The starting design was a 118-residue nanobody directed at a bacterial ABM domain-containing protein, and it sat across a strand and the neighbouring helices. Every structure and binding outcome described here came from computation, not experiment.

Target sequence: MSKVSMVGKITCKDGQGDAMEAVFADMVAACKDESGLEIYSYHRGDNNTYWFFALMTNQEAMKGHGQNDAMKQAMAAFGSVMAAPPEMHVTTPVVANGFDC

Starting design: QLQLVESGGGLVQAGGSLRLSCTASGSTLIMGWFRQGPGKEREFVASIMVFFDVPYYADSVKGRFTISRDNAKNTLYLQMNSLKSEDTAVYYCAANAFTPSGDSGWHWGKGTRVTVSS

This is the structural model for those sequences.
């Protein structure tokens, strides 16, 4: 079966970029032992936006990621720094350098 | 297709409370509530990231409304307290679907009407 990916956009409140990036750092750290989460990255965009990519071995790994209590705890401040609802999409990788689809 | 079924709307006096429910037929990534008042565009009310139970609220409802979710029932709730006449609207449940096929996007319920009388 193909791997599972997720792409998304998060919009930060003006002046909250440092707090938002600290939340992202805690989230990434909380997931370091998830063997089924192969890539997990957050990227600073323009105009208070952040973009993320996650690559998971399979759908079971995605469910496991959603049940990670350390991740839930790391996200506690997330709602207070967001300016808008997150945008997220489950995707299927079709071609890549750097990882196997 | 993901199906979203709202309930709990009705007529309530200003200052009162009401709880809306929305049951989803499948897995979701984000669930939320939007509303459309008479003669207005649809506006965001509240959302929750399903995996992590992380809520976000529009400024107009912060402190008065609480979004929550029962994962076992795949059901989203909106507890609306201290209701005002400007909260009168059709409330729509919305969700971003979780699918391994990449069929992602916002799905909408048919809505449930809330009327706040003075």
């Amino acid at each position: 079966m193909s791997k599972v990916s997720m792409v998304g956009k998060i919009t930060c409140k003006d002046g909250q970029g440092d707090a938002m990036e600290a939340v992202f750092a805690d989230m990434v750290a909380a997931c370091k032992d998830e063997s089924g989460l192969e890539i997990y990255s957050y990227h600073r965009g323009d105009n208070n936006t952040y973009w993320f990519f996650a690559l998971m071995t399979n759908q079971e790994a995605m469910k496991g990621h959603g049940q990670n209590d350390a991740m839930k705890q790391a996200m506690a401040a997330f709602g207070s720094v967001m300016a808008a609802p997150p945008e997220m999409h489950v995707t299927t990788p079709v071609v890549a350098n750097g990882f196997d689809c | 297709q993901l199906q979203l079924v709202e309930s709990g709307g009705g007529l309530v006096q200003a200052g009162g409370s009401l709880r809306l429910s929305c049951t989803a037929s499948g897995s979701t990534l984000i669930m939320g509530w939007f509303r459309q008042g008479p003669g207005k565009e649809r506006e965001f009310v509240a959302s929750i990231m399903v995996f992590f139970d992380v809520p976000y609220y529009a400024d107009s409802v912060k402190g008065r409304f609480t979004i929550s979710r029962d994962n076992a029932k795949n059901t989203l709730y909106l507890q609306m307290n201290s209701l005002k006449s400007e909260d009168t609207a059709v409330y729509y449940c919305a969700a971003n679907a979780f699918t391994p096929s990449g069929d992602s996007g916002w799905h909408w319920g048919k809505g449930t009407r809330v009327t706040v009388s003075s």

Residues are numbered sequentially along each chain, not by an antibody scheme. Binder M49, F51, F52 and V54 faced the helices, with F52 nestled among target H65, G66, M71, K72 and M75. Binder L29, I30, N96 and F98 lined the strand around target M88 and V90, while binder F44 and Y56 met the loop at target P85.

## Candidate 1: S101P

S101P was predicted to leave binding essentially unchanged. Neither serine nor proline made a lasting contact with the target, and the starting design was retained.

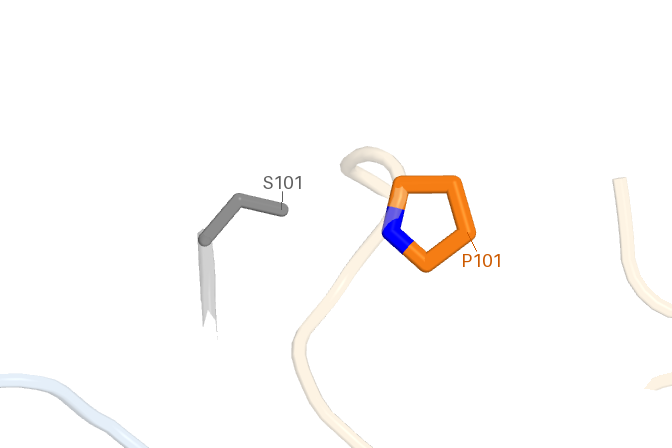
S101P with the old binder overlaid on the new pose, the old side chain gray and the new orange; target residues, blue elsewhere, are too distant to appear. Dashes in these pictures mark polar contacts in a single prediction; only those that persist from model to model count as bonds in the text.

## Candidate 2: I30T

Predicted binding hardly moved with I30T, which was set aside. Threonine traded isoleucine's packing against target P86 and M88 for a hydrogen bond to the P86 backbone. The pose shifted, and gains and losses apparently balanced.

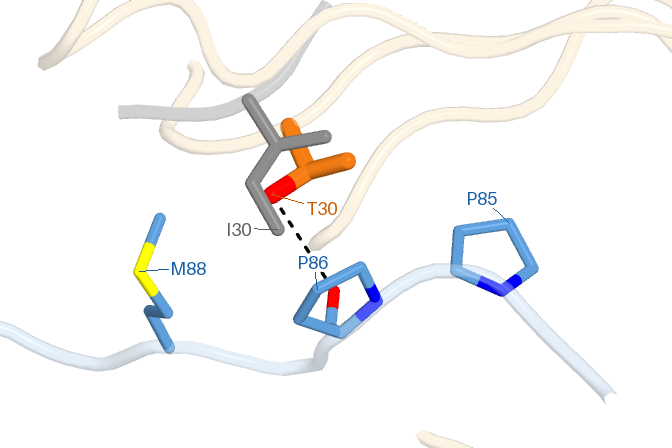
I30T beside target P85, P86 and M88.

## Candidate 3: L29K/F51H/P55K/Y56L

Together, L29K/F51H/P55K/Y56L were predicted to weaken binding and were discarded. The complex could not be modelled reliably. Binder L29, F51 and Y56 had touched the strand, a helix and the loop respectively, so several patches may have suffered at once.

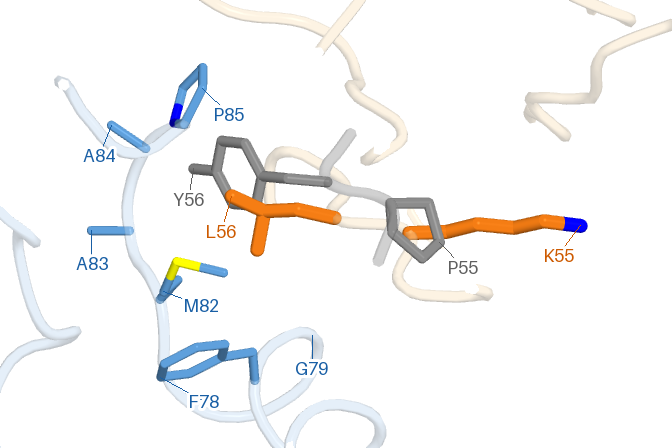
Y56L and P55K with target F78, G79 and M82 through P85.

## Candidate 4: F52V

F52V was predicted to weaken binding, so phenylalanine stayed. No dependable pose emerged, but valine is probably too short to span the helical surface from target H65 to M75 as the ring had.

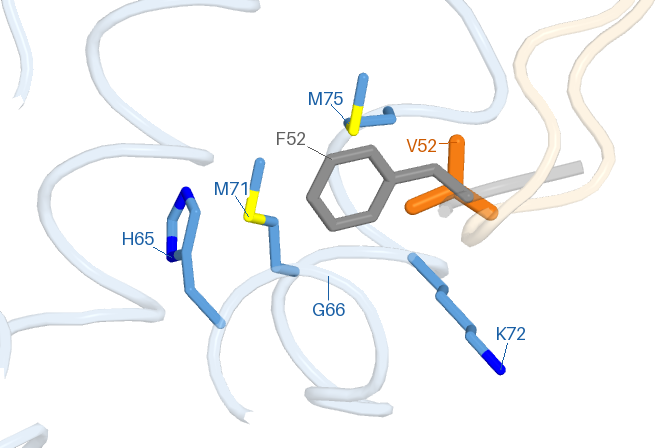
F52V among target H65, G66, M71, K72 and M75.

## Candidate 5: F52E

The substitution F52E was predicted to weaken binding and was dropped. The binder's placement became uncertain, plausibly because burying a carboxylate beside target M71 and M75 would strip it of water with little in return.

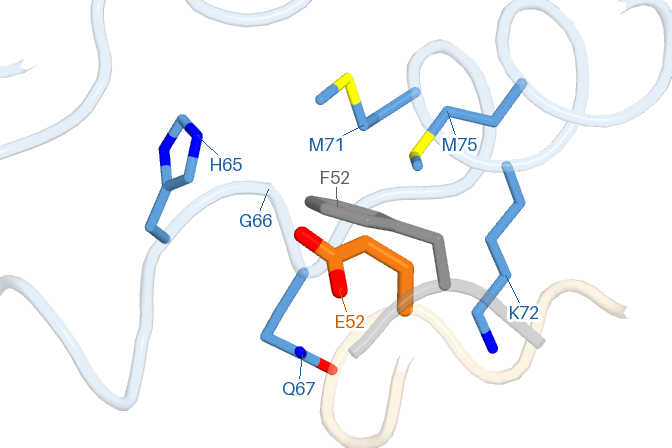
F52E near target H65, Q67, M71, K72 and M75.

## Candidate 6: F52Y

With F52Y, predicted binding held steady, and the starting design remained the best design so far. Tyrosine kept phenylalanine's contacts and added a hydrogen bond to target H65. Taken with valine and glutamate, this suggested that the aromatic ring mattered more than the hydroxyl.

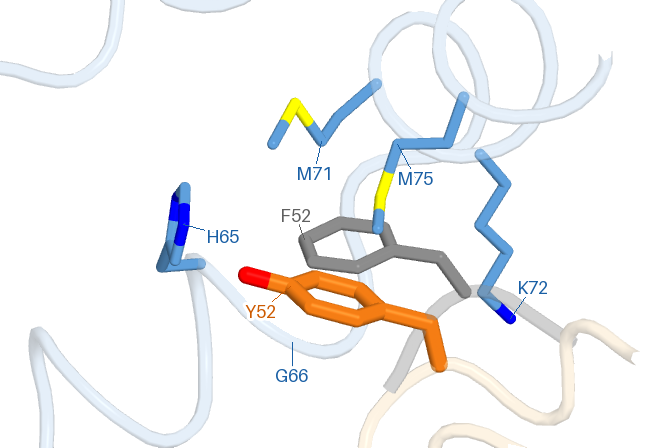
F52Y alongside target H65, G66, M71, K72 and M75.

## Candidate 7: M49F/F52Y/A97P/W106Y

The combination M49F/F52Y/A97P/W106Y was predicted to strengthen binding and became the best design so far. Binder F49 kept methionine's contacts with target M75, F78 and P86 and also reached M82 and M88, a hydrophobic patch suited to a broad ring.

Where binder W106 had only grazed target P86, Y106 lay along P85 to E87 and hydrogen-bonded to the P86 backbone. Binder Y52 again bonded to target H65, and P97 merely brushed target M88. Positions 49 and 106 seemed the likeliest contributors, although this candidate could not separate them.

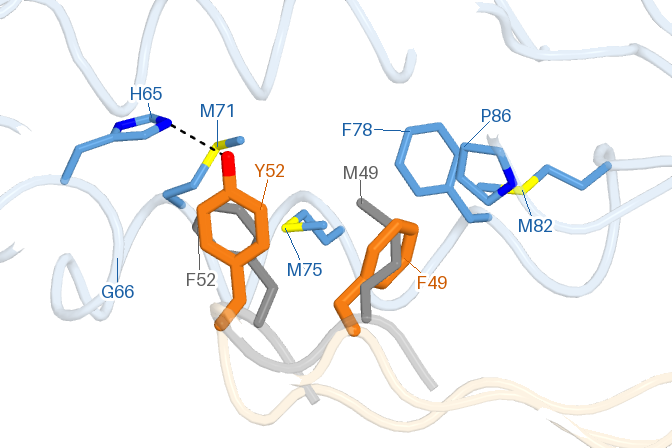
F52Y and M49F with target H65, M71, M75, F78, M82 and P86.

## Candidate 8: S47D

S47D was predicted to weaken binding greatly and was rejected. Serine had rested against target P85, whereas aspartate yielded no trustworthy pose. A negative charge may be poorly accommodated beside this nonpolar stretch of loop.

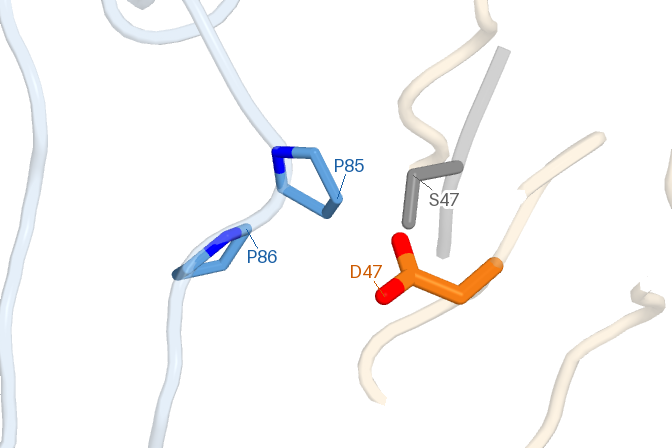
S47D next to target P85 and P86.

## Candidate 9: Y106N

Y106N was predicted to weaken binding, so tyrosine was kept. Asparagine touched target P85 and bonded to its backbone, but no longer covered P86 or E87. Binder F44, S47 and F49 also lost contacts. A hydrogen bond apparently could not replace the ring's breadth.

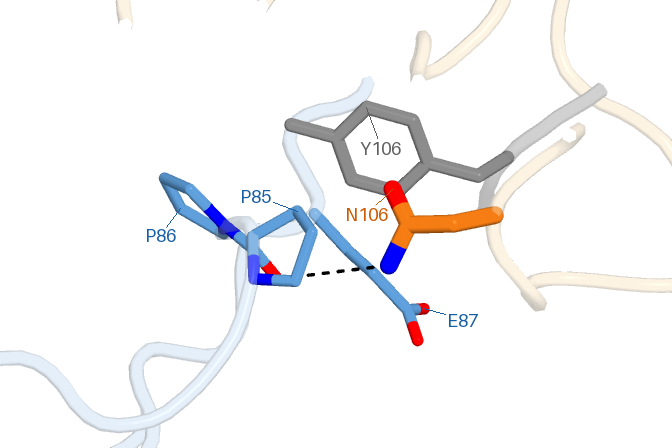
Y106N beside target P85, P86 and E87.

## Candidate 10: T99R

T99R, predicted to strengthen binding, joined the best design so far. Threonine had lacked a stable partner, whereas the longer arginine reached target T91 and hydrogen-bonded to T92. The backbone of binder P97 also gained a bond to target H89. This closer fit along the strand seemingly outweighed losses such as the contact between binder F98 and target M62.

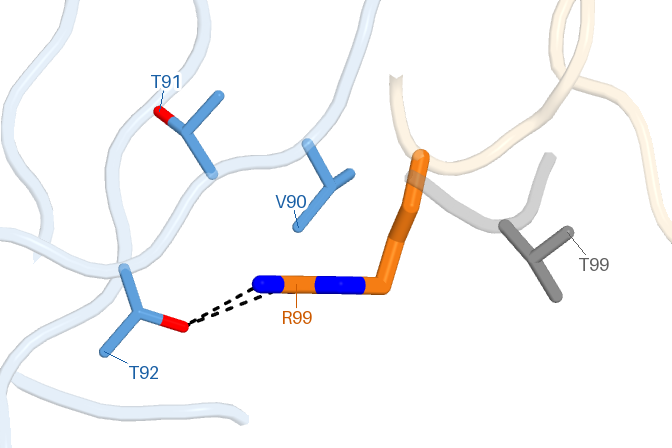
T99R with target V90, T91 and T92.

## Candidate 11: F98L

F98L made no appreciable difference to predicted binding and was not adopted. Leucine preserved both the packing against target V90 and the hydrogen bond between their backbones, so a ring appeared unnecessary here.

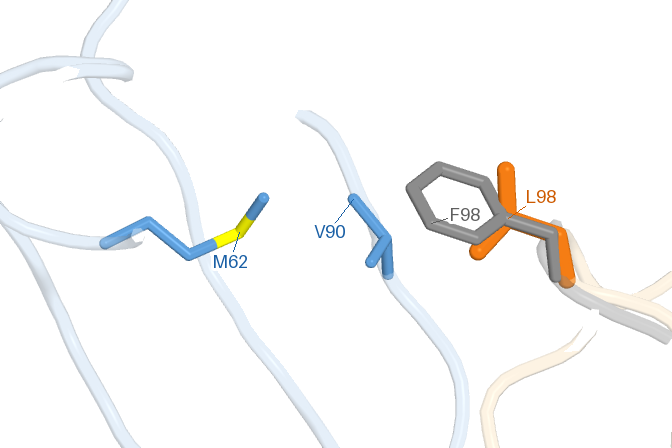
F98L near target M62 and V90.

## Candidate 12: F49M/F98G/R99T/G102P

As a group, F49M/F98G/R99T/G102P were predicted to weaken binding, and none was kept. Methionine lost the contact with target M88, glycine retained only the backbone bond to V90, and threonine gave up T91 and T92. Binder position 102 had no steady contact either way. The cost could not be assigned to any one substitution.

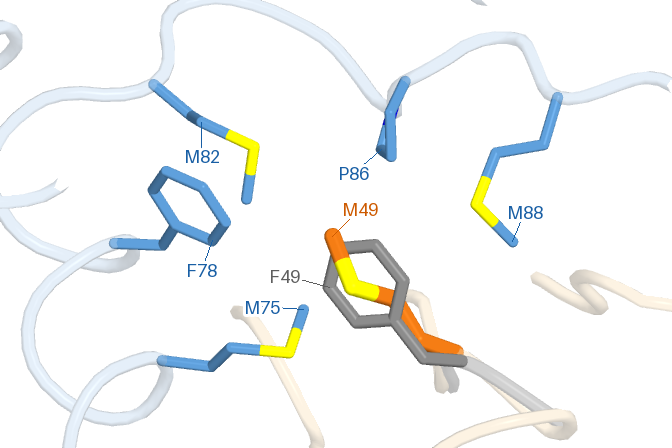
F49M among target M75, F78, M82, P86 and M88.

## Candidate 13: R99I

R99I was predicted to weaken binding sharply, leaving arginine in place. Isoleucine held neither target T91 nor T92, and the backbone bond between binder F98 and target V90 vanished. That wider disruption may explain why it fared worse than the preceding candidate, which had threonine here.

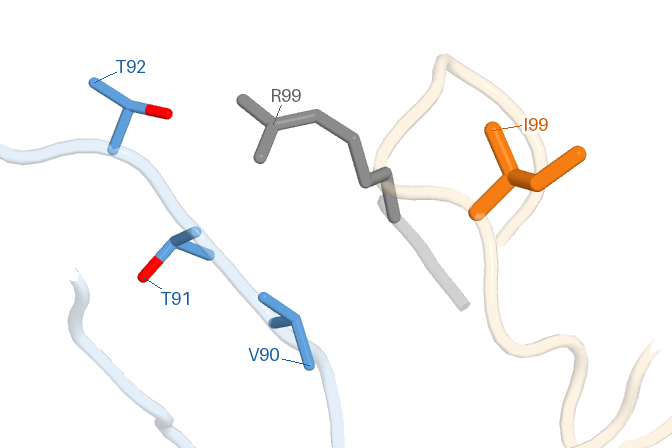
R99I alongside target V90, T91 and T92.

## Candidate 14: L29V/Y52W/Y56L/Y106M

The set L29V/Y52W/Y56L/Y106M was predicted to weaken binding substantially and was discarded. Binder V29 kept only target M88, L56 made glancing contacts, and M106 disengaged. The bulkier W52 found new backbone hydrogen bonds but left target M71 and M75, while binder F49 lost target F78 and M82. Reduced hydrophobic coverage was a plausible shared cause.

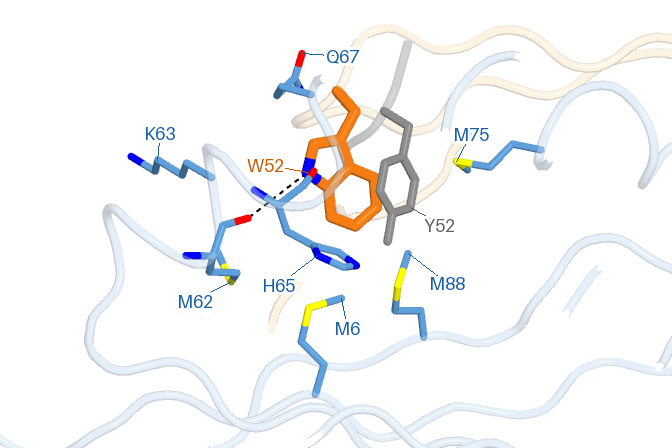
Y52W with target M6, M62, H65, M75 and M88.

## Candidate 15: P97S

Predicted binding was about the same with P97S, so proline stayed. Some packing was lost, but the hydrogen bond to target H89 survived, presumably because it used the binder's backbone.

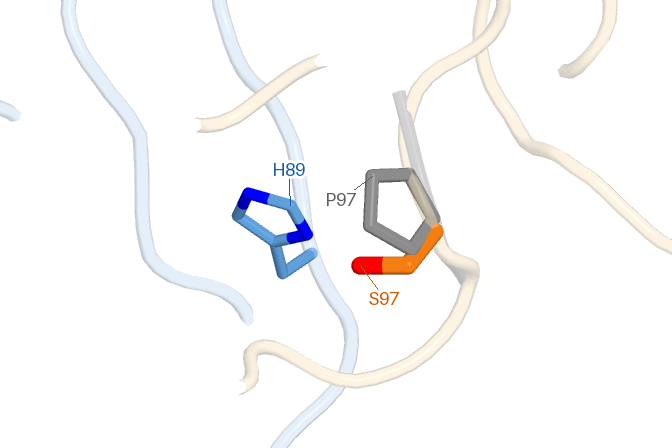
P97S beside target H89.

## Candidate 16: S47R

S47R was predicted to strengthen binding and was carried forward. Serine by now only skimmed target P85, while arginine settled against P86. Binder F51 gained target M88, and binder Y56 gained target F78 and a bond to the M75 backbone, although other contacts lapsed. The contrast with aspartate might reflect charge, but no salt bridge appeared, so reach and repacking were also plausible explanations.

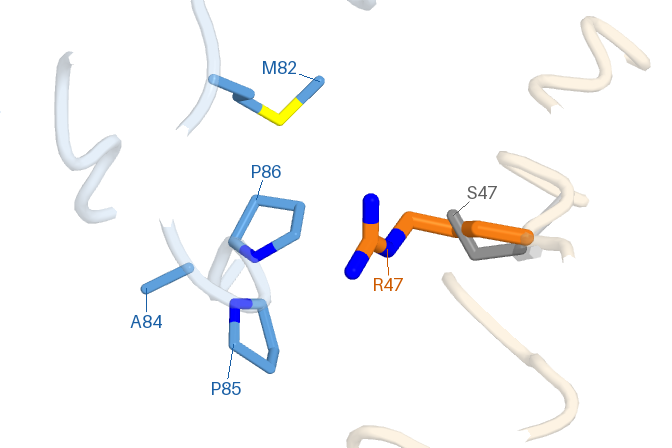
S47R near target M82, A84, P85 and P86.

## Candidate 17: R47S/F51L/V54A/N96G

Combining R47S/F51L/V54A/N96G was predicted to weaken binding markedly, and the best design so far stood. Serine lost target P86, leucine lost H65 and M88, and glycine lost E87 and the bond to the M88 backbone. Alanine kept valine's partners. The smaller side chains probably left the interface underfilled, though their effects were not separated.

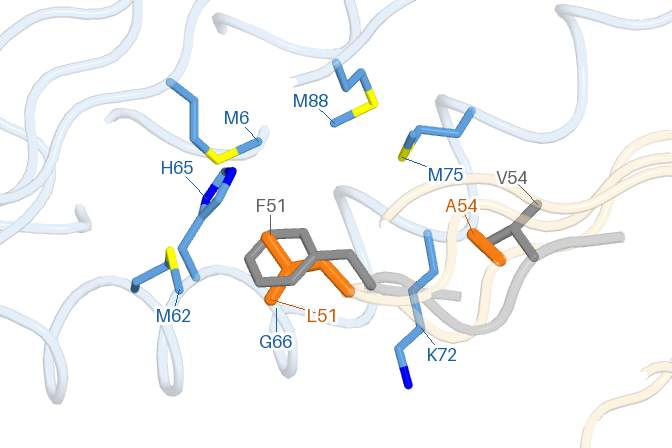
F51L and V54A with target M6, M62, H65, K72, M75 and M88.

## Candidate 18: R99W

R99W was predicted to weaken binding severely and was rejected. Tryptophan lay against target V90 and T91 but lacked the hydrogen bond to T92. Bulk was apparently no substitute for arginine's flexible reach and polar tip.

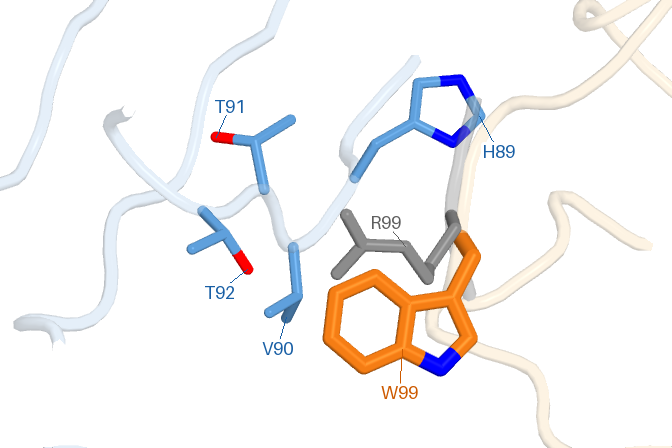
R99W beside target H89, V90, T91 and T92.

## The final design

Candidate 16 was the best overall. It carried S47R/M49F/F52Y/A97P/T99R/W106Y, which together were predicted to strengthen binding greatly over the start.

Final sequence: QLQLVESGGGLVQAGGSLRLSCTASGSTLIMGWFRQGPGKEREFVARIFVFYDVPYYADSVKGRFTISRDNAKNTLYLQMNSLKSEDTAVYYCAANPFRPSGDSGYHWGKGTRVTVSS

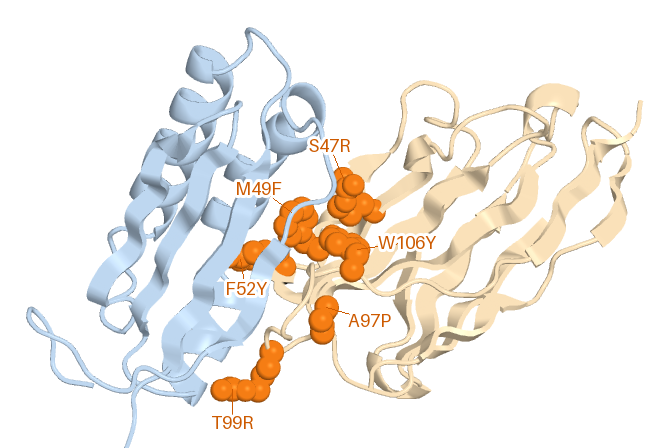
The whole final complex, with the target pale blue, the binder pale orange and side chains that differ from the start as orange spheres.

Against this target, the predictions favored aromatic side chains over the methionine-rich surface and adjoining loop: phenylalanine or tyrosine at binder position 52, tyrosine at 106 and, on evidence from grouped substitutions only, F49, F51 and Y56. They also favored arginine at 47, against target P86, and at 99, reaching target T92. Along the strand, binder positions 96 to 98 supplied hydrogen bonds involving the backbone, with serine tolerated at 97 and leucine at 98.

The predictions argued against aspartate at 47, glutamate or valine at 52, asparagine at 106, hydrophobic replacements at 99, and shrinking several interface side chains at once.